Engineering a minibinder against a liverwort protein

The target was the Maintenance of Photosystem II under High light 2 C-terminal domain-containing protein of Marchantia polymorpha, and the binder was an 81-residue minibinder.

Target sequence: MPRFCLRLVSAAESIQKAVYELSKAGQALDSSDFSTASAVLGCNAWIVDVKAALSTVSKSAEEQNEADSFGTALASLQTAVSAKDTEGSKSAFVASASTLEKWSSLTGFSEQIKGL

Starting binder sequence: PSVEDVREFIRALRDRESPRRIRRALRRVMPDSDETEYVRLIVAPDGRAVLEYQDPNGPFLLVGKSEDEAVEKFVRVLRAQ

In silico complex, binder last:
Amino acid sequence: MPRFCLRLVSAAESIQKAVYELSKAGQALDSSDFSTASAVLGCNAWIVDVKAALSTVSKSAEEQNEADSFGTALASLQTAVSAKDTEGSKSAFVASASTLEKWSSLTGFSEQIKGL
Amino acid sequence: PSVEDVREFIRALRDRESPRRIRRALRRVMPDSDETEYVRLIVAPDGRAVLEYQDPNGPFLLVGKSEDEAVEKFVRVLRAQ
Repeated sequence: MPRFCLRLVSAAESIQKAVYELSKAGQALDSSDFSTASAVLGCNAWIVDVKAALSTVSKSAEEQNEADSFGTALASLQTAVSAKDTEGSKSAFVASASTLEKWSSLTGFSEQIKGL
Repeated sequence: PSVEDVREFIRALRDRESPRRIRRALRRVMPDSDETEYVRLIVAPDGRAVLEYQDPNGPFLLVGKSEDEAVEKFVRVLRAQ
């Protein structure tokens, strides 16, 4: 495995994991299962990992701002799910997916990530 | 699948039709699947939407400024397969 590709694979793996975890959260929100949604969003490891990956990959101010917007959307989602706020959770979930998609487009990382 | 078939499937999901009717609509869209849990639509209060699609190779989160835009992205994904 090329050494440069190892670094990209690590960031790509973290981002891909976040897509998977957001999918689980979306499924839970669709069925109003806040217990499952809370479990997904209470597991900090994937959230720490994806925030670090976006920070590392982002080069321009625009990319960094979108990465920050994603972090803010995730925090809003954690809060809304904890409060069992259905409308707030849906809003923050869509914002999380939207910011991640836009970030992946800005960085060109969309070619390495399935599901965006 | 045609845009009309996909829109009918999404409508059936949104309107929470019977499992049999939803599965029938699904078969016109995804003839190799009989699981309605593979597709979900999350709509934010402001009208933006995410269509979540579970492909055998992993989930898709198709973001739209509207429900219609998310559905159109789903049609493009299905046609590329």

The site on the target comprised two helical stretches, Val19 to Asp30 and Glu87 to Glu101, and the terminal loop from Lys114 to Leu116. The starting binder laid three β-strands across it and served as the first incumbent, the best design so far, from which each mutant was made. All structures and binding effects described here were computed, and none was measured.

1. Relative to the incumbent, Arg40→Ser gave an equivalent predicted binder. On the binder's first strand, arginine had packed against target Gln27 and Asp30 and formed a salt bridge with the latter. Serine kept only the packing against Asp30, while binder Ile42 gained contact with target Leu29. The salt bridge appeared dispensable, but the substitution was not adopted.

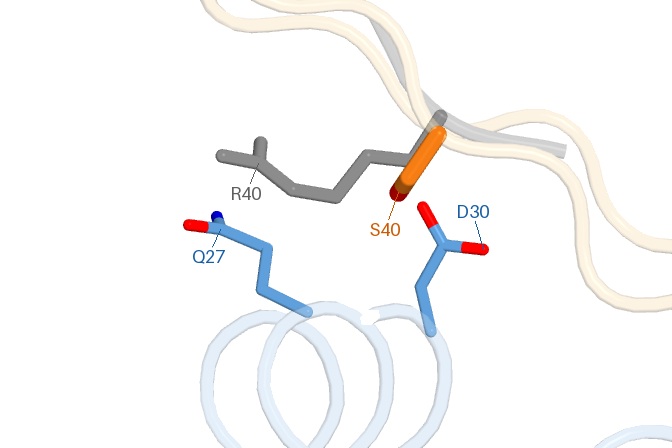
Binder Arg40→Ser is shown with the old side chain in gray, the new one in orange, and target Gln27 and Asp30 in blue. In every panel, a dashed line is a polar contact in that particular model; the text counts only contacts that most of the models share.

2. When Val63→Ile was modeled, the complex was essentially unaffected. Either side chain lay on the third strand against target Ala97, Ser98 and Glu101, although binder Gln54 lost its hydrogen bond to target Ser23. The extra carbon seemed to fit without finding a new partner, and valine stayed.

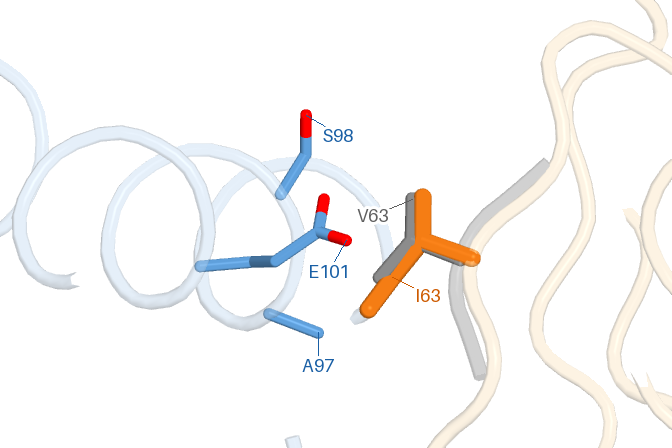
Val63→Ile is shown beside target Ala97, Ser98 and Glu101.

3. For Ala44→Leu, the prediction was unchanged binding. Alanine on the first strand had touched target Val94, and leucine also reached Lys90 and Ser91. However, binder Pro45 lost contact with target Glu87 and Ser91, as did binder Arg48 with Val94. The gains and losses may have canceled, and the incumbent stood.

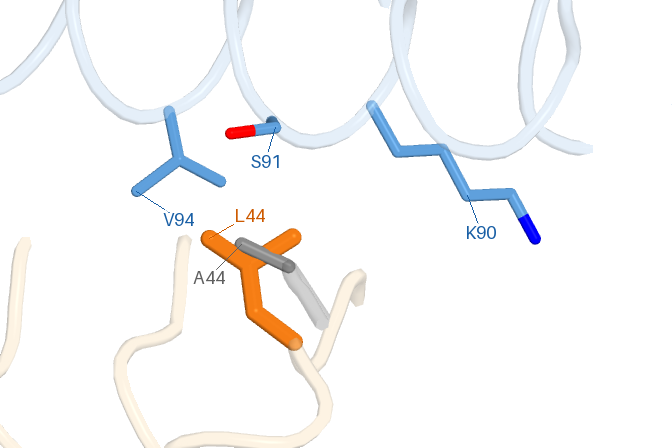
Ala44→Leu is shown with target Lys90, Ser91 and Val94.

4. With Leu61→Arg, predicted binding deteriorated. Leucine on the third strand had rested against target Ser23 and made a backbone-to-backbone hydrogen bond with target Gly115. Arginine preserved that bond but leaned on target Ala97, while binder Glu52 and Gln54 lost hydrogen bonds to target Gln27 and Ser23, respectively. A long, charged side chain probably suited this largely nonpolar neighborhood poorly. Leucine was retained.

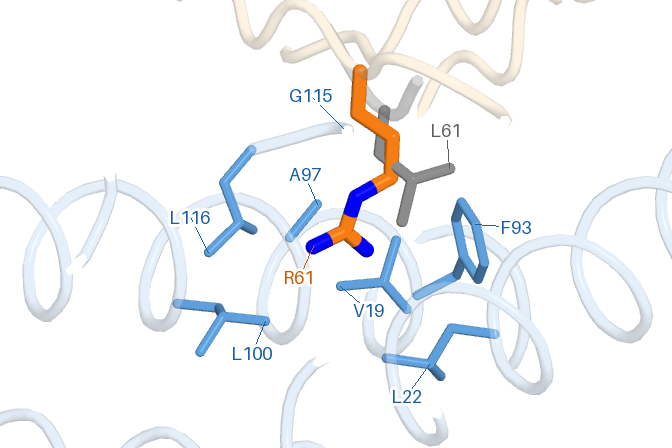
Leu61→Arg is shown among target Val19, Leu22, Phe93, Ala97 and Gly115.

5. Relative to the incumbent, Leu61→Gln with Lys73→Glu made a far poorer predicted binder, which was discarded. The mutant could not be placed reliably on the target, so its contacts were unknown. Lys73, on the binder's third helix, had formed a salt bridge with target Glu101. Repulsion between glutamates and added polarity at position 61 were both plausible causes, but could not be separated.

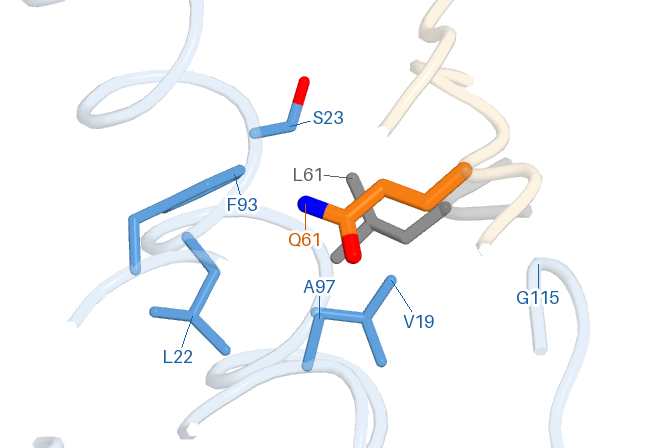
Leu61→Gln, laid onto the earlier design's pose, is shown near target Val19, Leu22, Ser23 and Gly115.

6. When Arg16→Ala was modeled, the complex was about as stable as before. This binder loop arginine had only grazed target Asp30, and alanine made no lasting contact. There was apparently little to lose, and the incumbent kept Arg16.

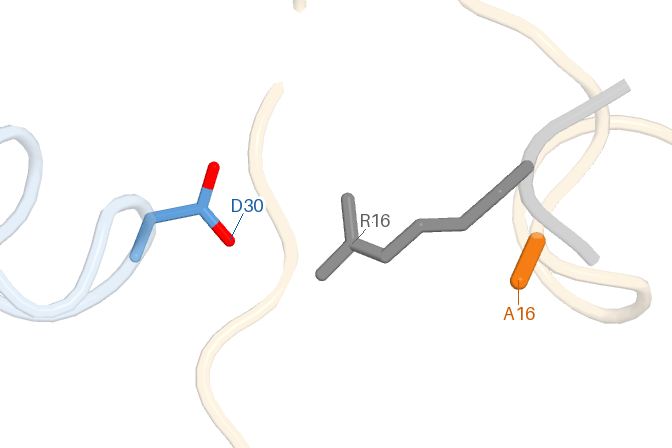
Arg16→Ala is shown near target Asp30.

7. For Gln54→Met with Leu61→Tyr, the prediction was greatly weakened binding. On the second strand, methionine replaced the hydrogen bond to target Ser23 with a glancing contact. Tyrosine kept the Gly115 bond and added hydrogen bonds to the backbone of target Val19 and Ser23. Nearby contacts shifted: binder Ala44 gained target Ser91 and binder Val50 traded Phe93 for Ala97, while binder Glu52 and Val63 lost Gln27 and Ala97, respectively. This mutant alone could not apportion the blame, and neither substitution was kept.

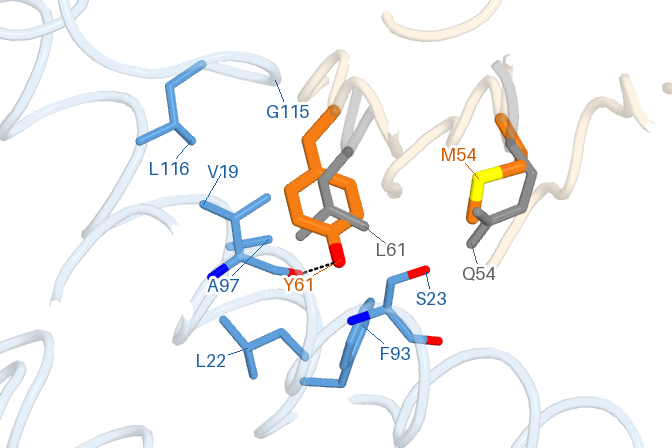
Leu61→Tyr and Gln54→Met are shown with target Val19, Leu22, Ser23, Phe93 and Gly115.

8. With Val63→Arg, computed binding deteriorated sharply. Arginine still met target Ser98 and Glu101 but left Ala97. It formed a salt bridge with Glu101 as binder Lys73 lost its own, and binder Ala44 picked up target Ser91. The mutant seemed to have sacrificed compact nonpolar packing merely to exchange one ion pair for another, and it was set aside.

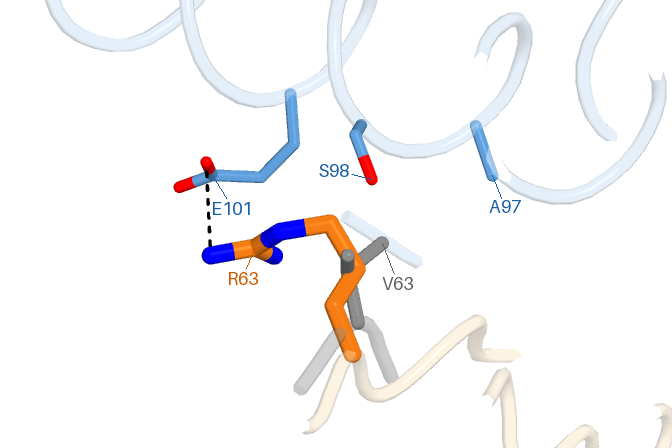
Val63→Arg is shown beside target Ala97, Ser98 and Glu101.

9. Relative to the incumbent, Val50→Leu with Lys73→Met produced a much poorer predicted binder. No dependable model of the complex emerged. Val50, on the second strand, had sat against target Phe93 and Val94, where leucine may have been too large, and methionine could not supply the charge that paired with target Glu101. Either substitution could have been responsible, and both were dropped.

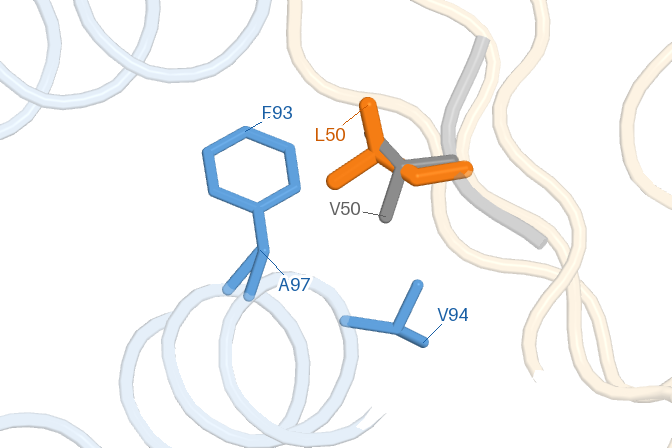
Val50→Leu is shown with target Phe93, Val94 and Ala97.

10. When Pro45→Phe and Leu61→Phe were modeled together, the complex was strongly destabilized. The loop proline had packed against target Glu87 and Ser91, whereas its replacement only brushed Glu87. Binder Phe61 retained the Gly115 bond and contacted target Val19, Leu22, Ser23 and Phe93. Lost loop packing or crowding by the ring at position 61 might have outweighed this broader contact. The incumbent remained.

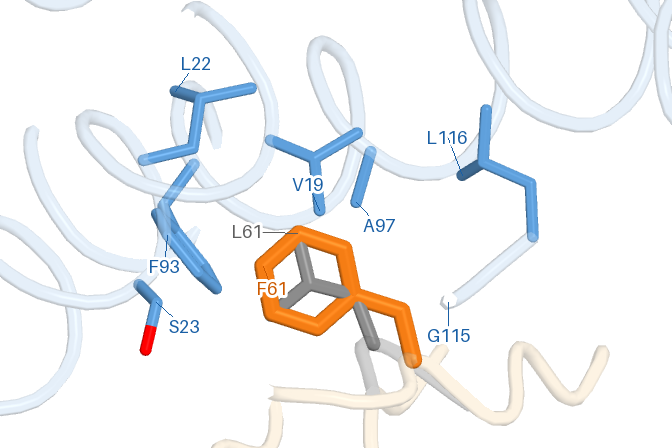
Leu61→Phe is shown among target Val19, Leu22, Ser23, Phe93 and Gly115.

11. For Leu61→Tyr alone, the prediction was much weaker binding. Tyrosine again bonded to the backbone of target Val19, Ser23 and Gly115, and binder Ala44, Val50 and Asn57 gained target Ser91, Ala97 and Lys114, respectively. Yet binder Glu52, Val63 and Lys73 lost their respective interactions with target Gln27, Ala97 and Glu101. The bulky ring probably shifted the binder's seating. Tyrosine thus sufficed to account for mutant 7, and leucine stayed.

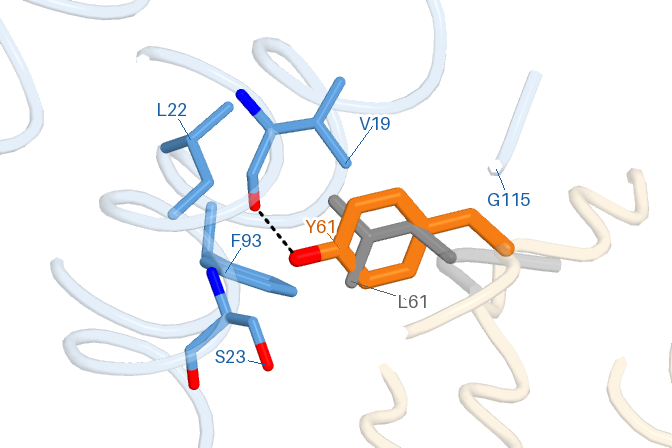
Leu61→Tyr is shown among target Val19, Leu22, Ser23, Phe93 and Gly115.

12. With Ala44→Gln and Phe60→Leu, predicted binding persisted unchanged. Glutamine touched target Ser91 as well as Val94, but binder Pro45 lost its contacts, echoing mutant 3. On the third strand, leucine scarcely reached target Gly115, against which phenylalanine had packed. Both positions appeared tolerant, and neither substitution was carried forward.

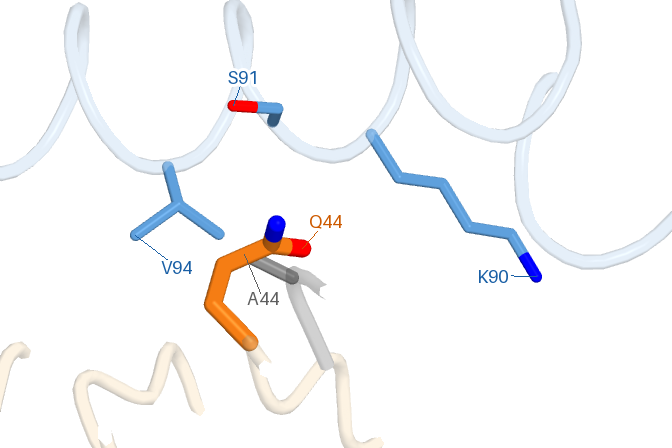
Ala44→Gln is shown with target Lys90, Ser91 and Val94.

13. Relative to the incumbent, Gln54→Ile made a better predicted binder. The hydrogen bond to target Ser23 gave way to packing against target Gln27. An exposed hydrogen bond competes with water and may have been worth little, while isoleucine offered nonpolar surface and a β-branched shape suited to a strand. This mutant became the incumbent.

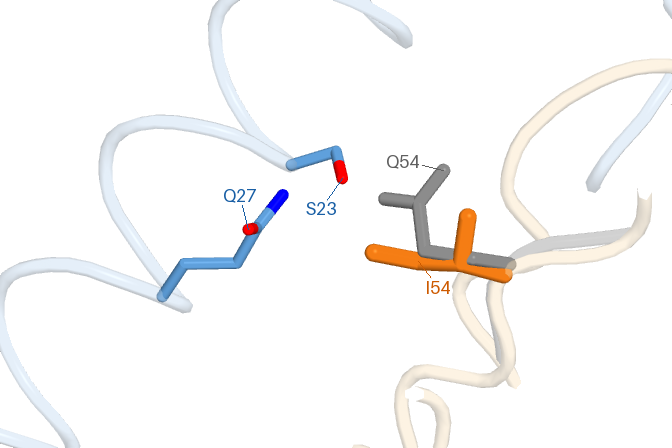
Gln54→Ile is shown beside target Ser23 and Gln27.

14. When Arg40→Ser and Phe60→Tyr were modeled on the new incumbent, the complex was largely unaffected. Serine again gave up target Gln27 and the Asp30 salt bridge, while tyrosine lay against target Gly115 as phenylalanine had. Binder Glu52 exchanged its hydrogen bond to target Ser23 for one to the Gln27 backbone, and binder Pro59 gained target Val19. These changes may have balanced, and the pair was not kept.

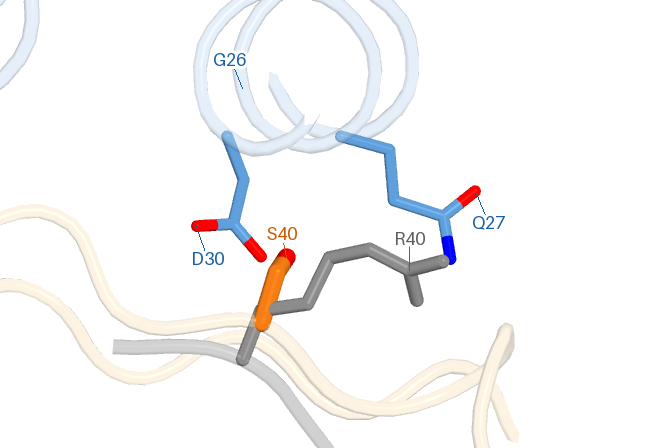
Arg40→Ser is shown with target Gly26, Gln27 and Asp30.

15. For Ile54→Val with Lys73→Trp, the prediction was weakened binding. The shorter valine only skimmed target Ser23 and Gln27, and tryptophan found no stable contact to replace the salt bridge with target Glu101. Either loss could have mattered, and the incumbent kept Ile54 and Lys73.

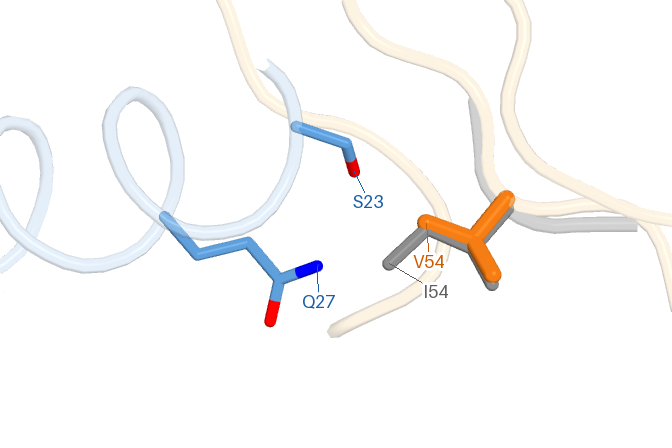
Ile54→Val is shown beside target Ser23 and Gln27.

16. With Val29→Ala and Phe60→Tyr, predicted binding improved. Position 29, on the binder's second helix, made no persistent target contact before or after, and tyrosine preserved the packing against target Gly115. Elsewhere, binder Arg16 gained a salt bridge with target Asp30 and a hydrogen bond to its backbone, while binder Ile54 lost contact with target Gln27. The substituted residues' own contacts did not explain the gain, which may have been indirect. Neither substitution had been tested alone, and both passed into the new incumbent.

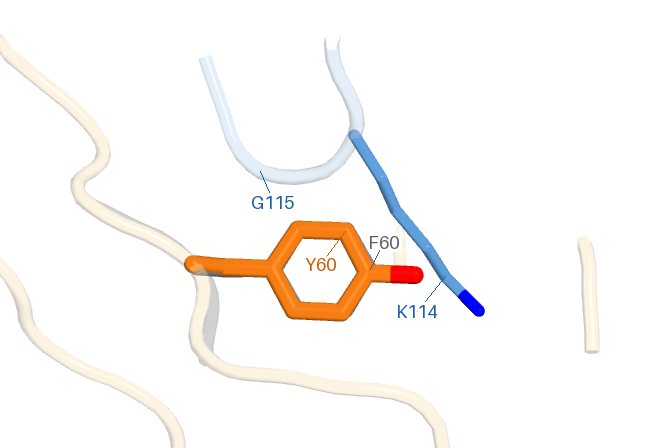
Phe60→Tyr is shown beside target Lys114 and Gly115.

The best design overall was mutant 16, carrying Val29→Ala, Gln54→Ile and Phe60→Tyr. It was predicted to bind far better than the starting design, and its interface was modeled with confidence.

Final binder sequence: PSVEDVREFIRALRDRESPRRIRRALRRAMPDSDETEYVRLIVAPDGRAVLEYIDPNGPYLLVGKSEDEAVEKFVRVLRAQ

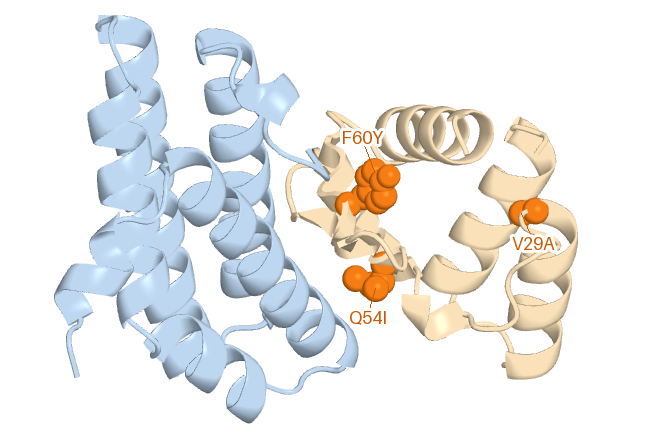
The final complex is shown with the target in pale blue, the binder in pale orange, and the side chains that differ from the start as orange spheres.

Against this target, the predictions favored a sheet with compact nonpolar side chains at its center. Binder Ile42 covered target Gly26, Lys90 and Phe93, binder Val50 met Phe93 and Val94, and binder Val63 met Ala97, Ser98 and Glu101. Leucine was preferred at binder position 61, where it finally packed against target Val19, Leu22 and Ser23 while its backbone bonded to Gly115. Isoleucine was favored over glutamine at position 54, and Ala29 and Tyr60 were favored as a pair.

Around this center, the preferred design matched binder Lys73 to target Glu101, binder Glu52 to target Ser23 and Gln27, and binder Arg16 and Arg40 to target Asp30. Either arginine could be replaced in the starting design at little predicted cost, and positions 44 and 60 also tolerated change. The predictions argued against arginine or tyrosine at position 61 and arginine at position 63, even where these added hydrogen bonds or a salt bridge. More tentatively, because they were tested only in pairs, they disfavored glutamine or phenylalanine at 61, leucine at 50, phenylalanine at 45, valine at 54 and the loss of Lys73.